# Mutational analysis of a minibinder against methylated-DNA--protein-cysteine methyltransferase

The target is methylated-DNA--protein-cysteine methyltransferase.

Target sequence: MSPGAFKRRGEGVEIAYGLHPSPFGPCFVGQTERGICALGFADGGEGNGEAVRAEFERRWPAARFHEDRAATAHVAARIFGERPADSTPLRLAVAGTNFQLKVWEALLRIPPGRITSYHALGQALGLPRSARAVGGAVAANPVSYLIPCHRVIRHTGRISHYEWGRSRKRVMLGWEAAHFGPAASDGA

Starting binder sequence: MSEPLKLARELLKEVSKDDPDLEVIREILKEMAKYARKLKIRVKIVRDGNELTIYIRYRPADEEYQ

The two are predicted to dock like this:
């Protein structure tokens, strides 16, 4: 698949997907030959994976989605495992506007177990009065959790927004605090 | 499912209640801490136009094994 296919609304893109258990509820994982391109969460009800799939189908309406639970099960195990059996890096492949890419790159610099504010993120990007636009780009992140949009909160300390639910965001932050701690986060 | 994963699911269940019990949350976090690992994360980003390829590696902070 060509690098430009995502900007054509997913034309020519093949996405293998599956819904898998995770510490944060059922997790939709989608990947292309280039890597993980989609990650989101469903509520725990039966058949609820259709809503999260529809969200990604709306993002790439020309892409072909096909279920491949076996392939995505291996990917989900690498994402949520305590310690991967091998040390092969996870590979993500995402596309967006120049602004979105800058915001997502800045998110990736936030270590697990640490948090920041939308204001601080905007300042780091040289955009001190753009917290709303930064929030929009954070919300547009197609690979939740791995691109750590959950690590950004309001500067008041309140957890105000997360596409997959505020409770899920709280659990993710608690999980990372328990597993990564200050010493681990200093190594990012 | 591993014990830390079971604890995370219990935490999600409790924090999702209308009136979460803070003592239950504290106890779950205490139990999760028994399984805490000091991890480093390494991120490599390759940008090509309007696309990113991102490589994420998790490594124990005090171990050298891959």

All structures and binding effects described here are computational predictions, not experimental measurements.

Step 1. Judged against the starting design, the first incumbent, the R47S+E51Q+L52V variant has a far looser predicted hold on the target. Binder R47 normally hydrogen-bonds to target N98, while binder L52 pairs its backbone with target V94 and packs against V94, L101 and E105. Shortening both side chains may strip this patch, but the variant also carries P60Y and yields no reliable complex, so the cause is unresolved.

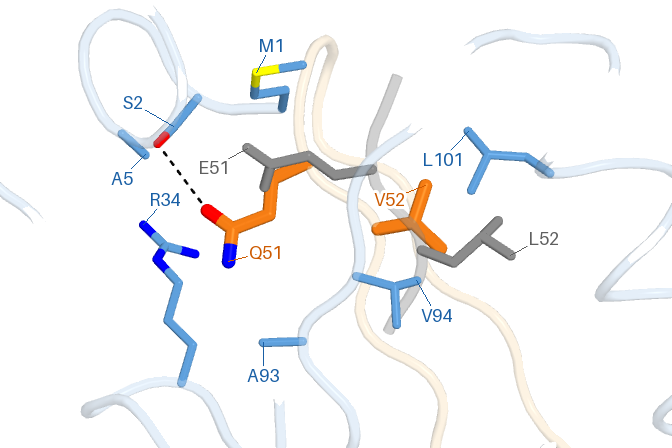
E51Q and L52V near target R34, A93, V94 and L101, with old side chains in gray, new ones in orange and target residues in blue. In every panel, a dashed line is a polar contact in that particular model; the text follows the consensus of the predictions, so the two can differ.

Step 2. When L12E+K40F+L52F is introduced into the incumbent, predicted binding is greatly weakened, and the binder cannot be placed with confidence. Binder L12 lies against target F24 and V171, a nonpolar site likely to disfavor a carboxylate, whereas binder K40 has no consistent target contact. Position 52 also gains bulk, so more than one explanation is plausible.

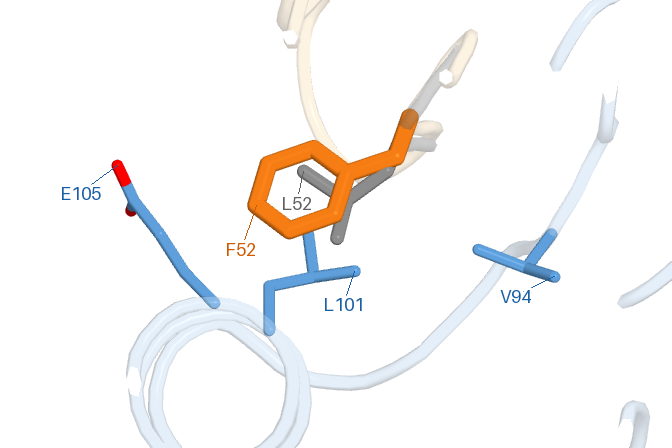
L52F with target V94, L101 and E105.

Step 3. Introduced into this binder, I41V is a neutral change for predicted binding. The smaller valine, on the first strand, retains the contact with target P112 and adds one with F180. Either branched aliphatic residue seems to fit, and the incumbent stays.

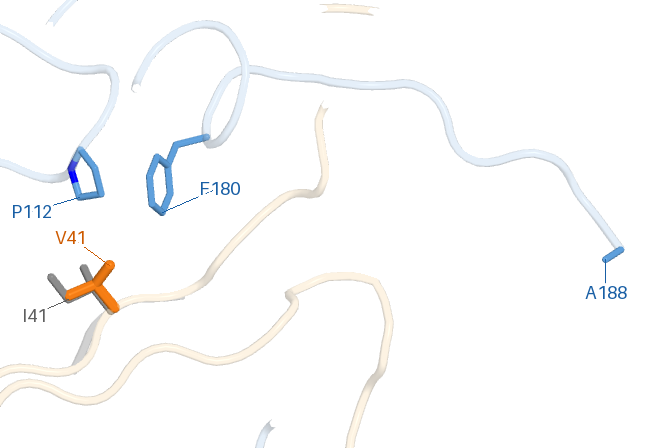
I41V with target P112, F180 and A188.

Step 4. With L29Y, predicted binding holds steady. Tyrosine on the binder's second helix rests against target G174, as leucine does. The binder shifts its position on the target, but the ring finds no new partner, and the mutation is not retained.

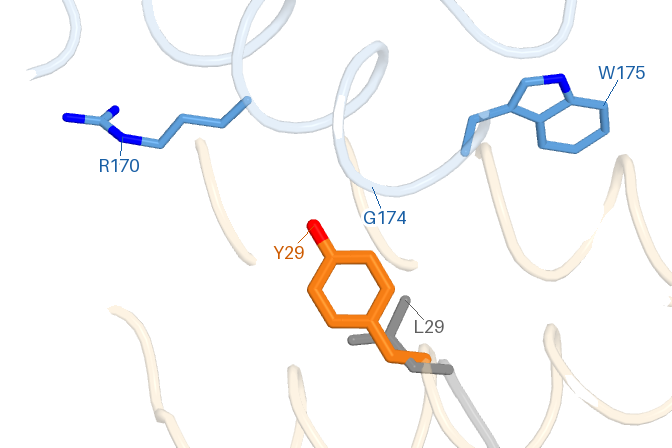
L29Y with target R170, G174 and W175.

Step 5. The E51Q variant is predicted to bind about as well as the incumbent, which remains in place. On the binder's second strand, glutamine keeps the contact with target A95 and loses that with P3. The negative charge appears dispensable, and this mutation alone does not account for step 1.

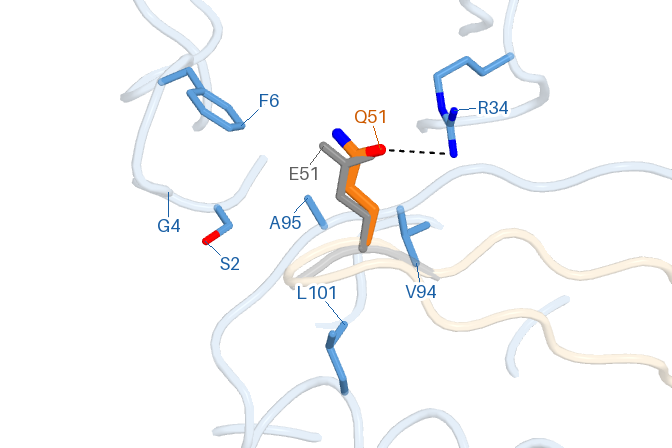
E51Q with target R34, V94, A95 and L101.

Step 6. For predicted binding, L39Y+E51Q+L52Y+Y55W is severely harmful, leaving no trustworthy model of the complex. In the incumbent, binder L39 contacts target F180, and binder Y55 contacts target P89 and R91. Since E51Q is tolerated alone, suspicion falls on the enlarged side chains at 39, 52 and 55, which may crowd the interface.

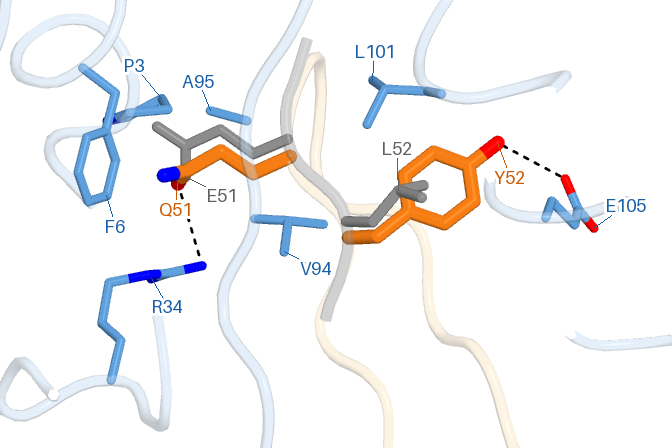
L52Y and E51Q with target R34, V94, A95, L101 and E105.

Step 7. Judged against the incumbent, the modelled hold of A8G+E51T+R57Y is neither firmer nor looser, and the variant is set aside. Glycine only grazes target P23 and W175, where alanine packs, while the new threonine preserves contacts with target P3 and A95 and the tyrosine preserves that with P89. Binder L5 and L12 gain neighbors as binder L39 loses target F180, so gains and losses may cancel.

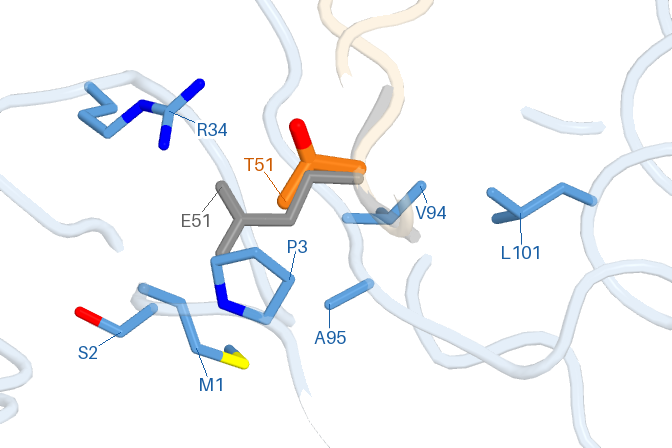
E51T with target P3, R34, V94 and A95.

Step 8. When R47K+E51V+L52K is introduced, computed binding is sharply weakened, with no dependable placement of the binder. Lysine at 47 keeps the charge but may not reproduce arginine's hydrogen bond to target N98. Lysine at 52 would bring a charge against target V94 and L101, which nearby E105 may not offset. Every variant altered at 52 so far fares badly, though each carries other mutations.

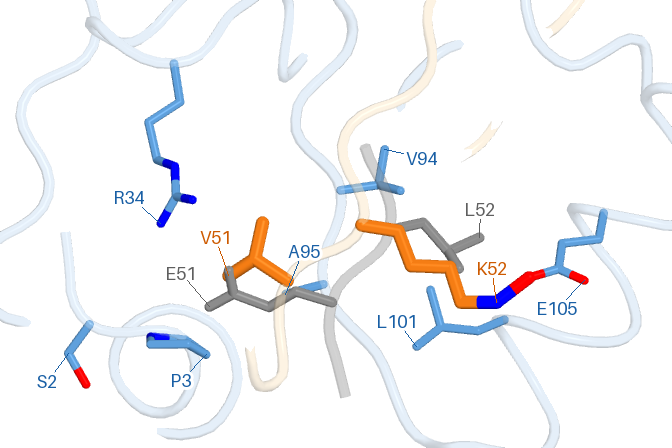
L52K and E51V with target V94, A95, L101 and E105.

Step 9. Introduced alone, I54K is a major setback for predicted binding, and no credible complex emerges. Binder I54 pairs its backbone with target L92 and sets its side chain among L92, L108 and I147. Burying a charge in this hydrocarbon cluster is probably too costly.

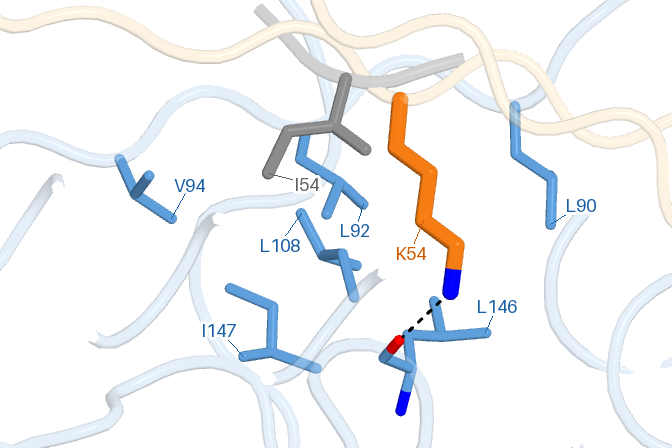
I54K with target L92, V94, L108, L146 and I147.

Step 10. When R37E is introduced, predicted binding improves, and the variant becomes the incumbent. Arginine in this binder loop sits close to the like charge of target R83, whereas glutamate only brushes target E82 and H179. Binder A36 now packs against target H179, and binder K38 hydrogen-bonds to the backbone of target A178. As glutamate forms no salt bridge, relief of repulsion and a better-seated loop are the likelier explanations.

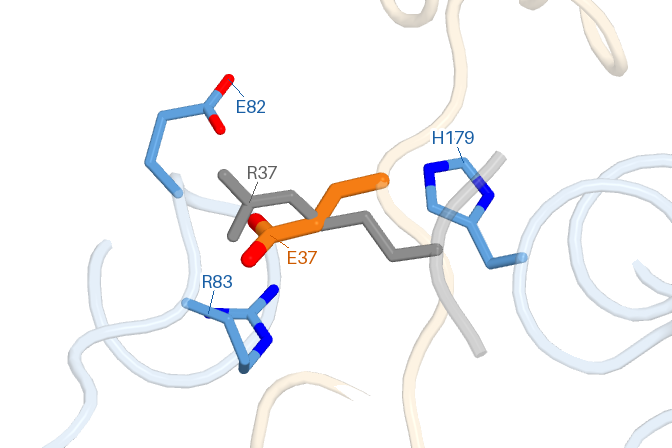
R37E with target E82, R83 and H179.

Step 11. The E37S+K38L+Y55Q variant is predicted to bind far worse than the new incumbent and has no well-defined binding mode. It replaces binder K38, which hydrogen-bonds to target A178 and touches A183, along with the recently gained glutamate and the ring lying on target P89 and R91. The loop, the strand or both could be responsible.

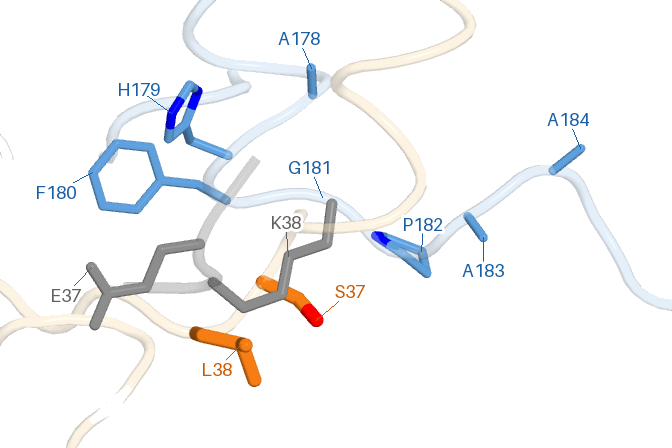
K38L and E37S with target A178, H179, P182 and A183.

Step 12. For computed binding, K34R+E37R+R57W is harmful. Binder position 34 loses its faint contact with target A184, tryptophan meets target P89 just as arginine does, and binder L39 loses target H179. The restored arginine at 37 is a plausible contributor given step 10, although it is not isolated here.

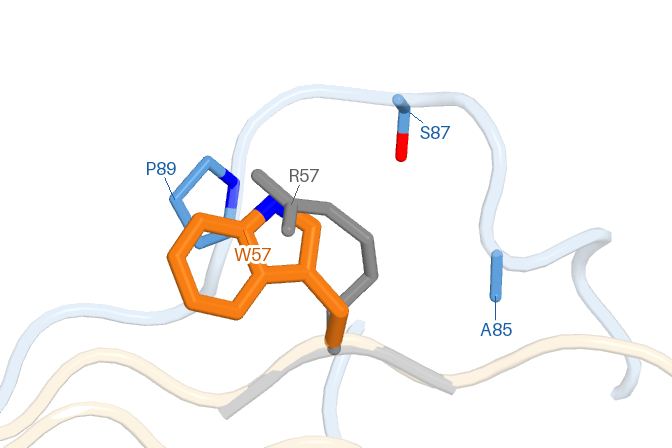
R57W with target A85, S87 and P89.

Step 13. Judged against the incumbent, L52F has a far looser predicted hold, and the complex can no longer be modelled with confidence. This isolates position 52 and could suffice to explain step 2. Because phenylalanine is also hydrophobic, the site formed by target V94, L101 and E105 appears to select for leucine's size and shape, consistent with the poor variants bearing valine, tyrosine or lysine.

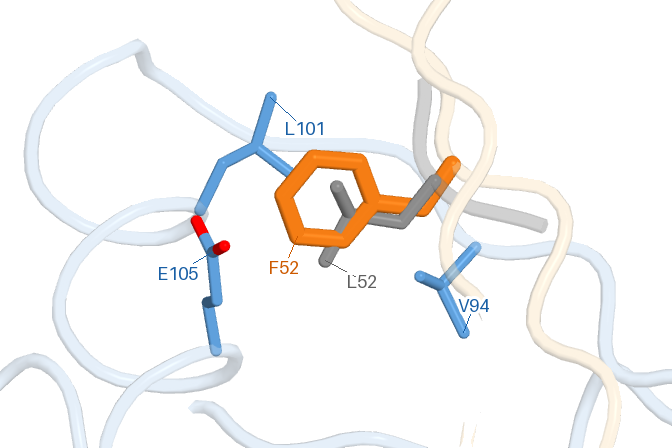
L52F with target V94, L101 and E105.

Step 14. When P4M+L5F+I41V is introduced, predicted binding is improved, and all three mutations pass into the incumbent. On the binder's first helix, methionine extends the contact with target W175 to H179, and phenylalanine spreads from target P23 to S22 and W175. Valine again reaches target F180. Binder E37 and R57 gain hydrogen bonds to target H179 and S87, respectively, while binder M32 loses target A178. Since I41V was neutral earlier, fuller packing by the helix is the probable source of the gain.

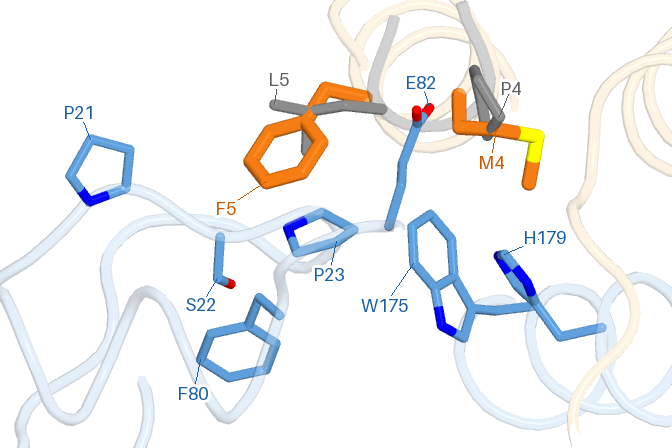
L5F and P4M with target S22, P23, W175 and H179.

Step 15. M1H is a neutral change for predicted binding and is not carried forward. Neither residue at the binder's N-terminus makes a lasting target contact, which presumably explains the indifference.

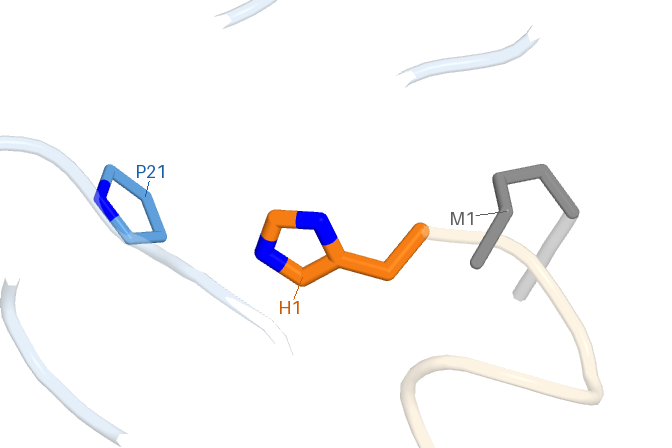
M1H near target P21, with the old binder superimposed on the new pose.

Step 16. With R9Q+V15L+A33K+E51L, predicted binding improves, and this variant takes over as the incumbent. Binder Q9 hydrogen-bonds to the backbone of target S22 and packs on P23, residues that arginine scarcely reaches. Binder L15 makes a backbone hydrogen bond to target S167 and contacts R170, while binder K33 spans target A178 and A184. At 51, a salt bridge that the previous incumbent makes with target R34 gives way to leucine packing against P3, R34 and A93. All four sites gain contacts, so none can be singled out.

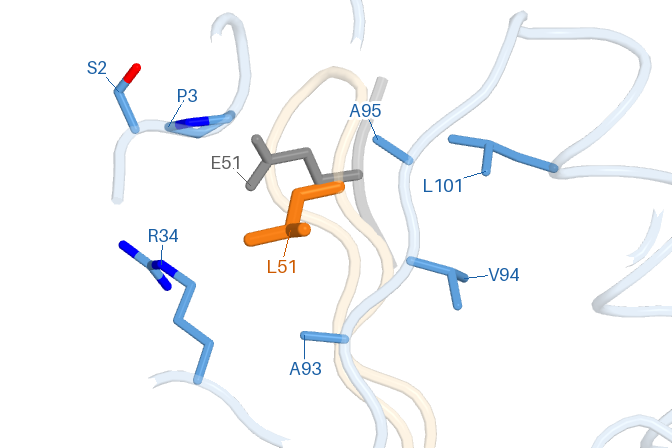
E51L with target P3, R34, A93 and A95.

Step 17. The A36Q variant is predicted to bind far worse. Alanine fits against target A178 and H179, whereas glutamine instead hydrogen-bonds to the backbone of target P182 and A183. Hydrogen bonds from binder Q9, E37 and K38 to the target disappear. The longer side chain probably unseats the loop, costing more than its own bonds supply.

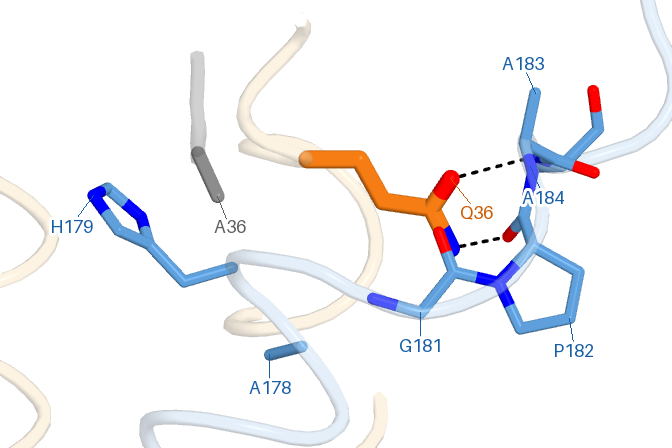
A36Q with target A178, H179, P182 and A183.

The best design is the incumbent from step 16, carrying P4M+L5F+R9Q+V15L+A33K+R37E+I41V+E51L. Its interface is modelled with confidence, and it is predicted to bind far better than the starting design.

Final binder sequence: MSEMFKLAQELLKELSKDDPDLEVIREILKEMKKYAEKLKVRVKIVRDGNLLTIYIRYRPADEEYQ

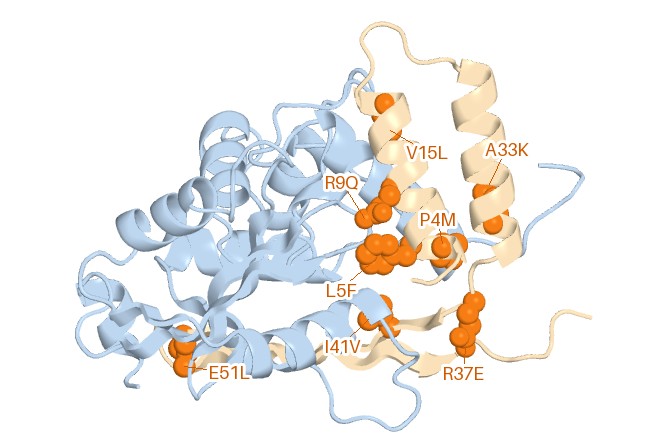
The final complex, with the target in pale blue, the binder in pale orange and side chains that differ from the start as orange spheres.

The predictions favor a binder strand that pairs through positions 50, 52, 54 and 56 with the backbone of target G96, V94, L92 and L90. This strand needs well-fitted aliphatic side chains, especially L52 and I54; an aromatic ring at 52 and a buried charge at 54 are to be avoided. Binder position 51 is permissive, accepting acidic, polar or aliphatic residues, and 41 takes isoleucine or valine.

On the first helix, the models favor substantial hydrophobic residues at 4 and 5 against target P23 and W175. The best design also keeps L12 against target F24 and V171 and places Q9 beside the target S22 backbone, though neither is tested alone. In the loop facing target A178 and H179, the predictions favor a small alanine at 36, glutamate over arginine at 37, and preserved hydrogen bonds from 37 and 38. Added bulk that displaces this loop is disfavored even when it brings new hydrogen bonds.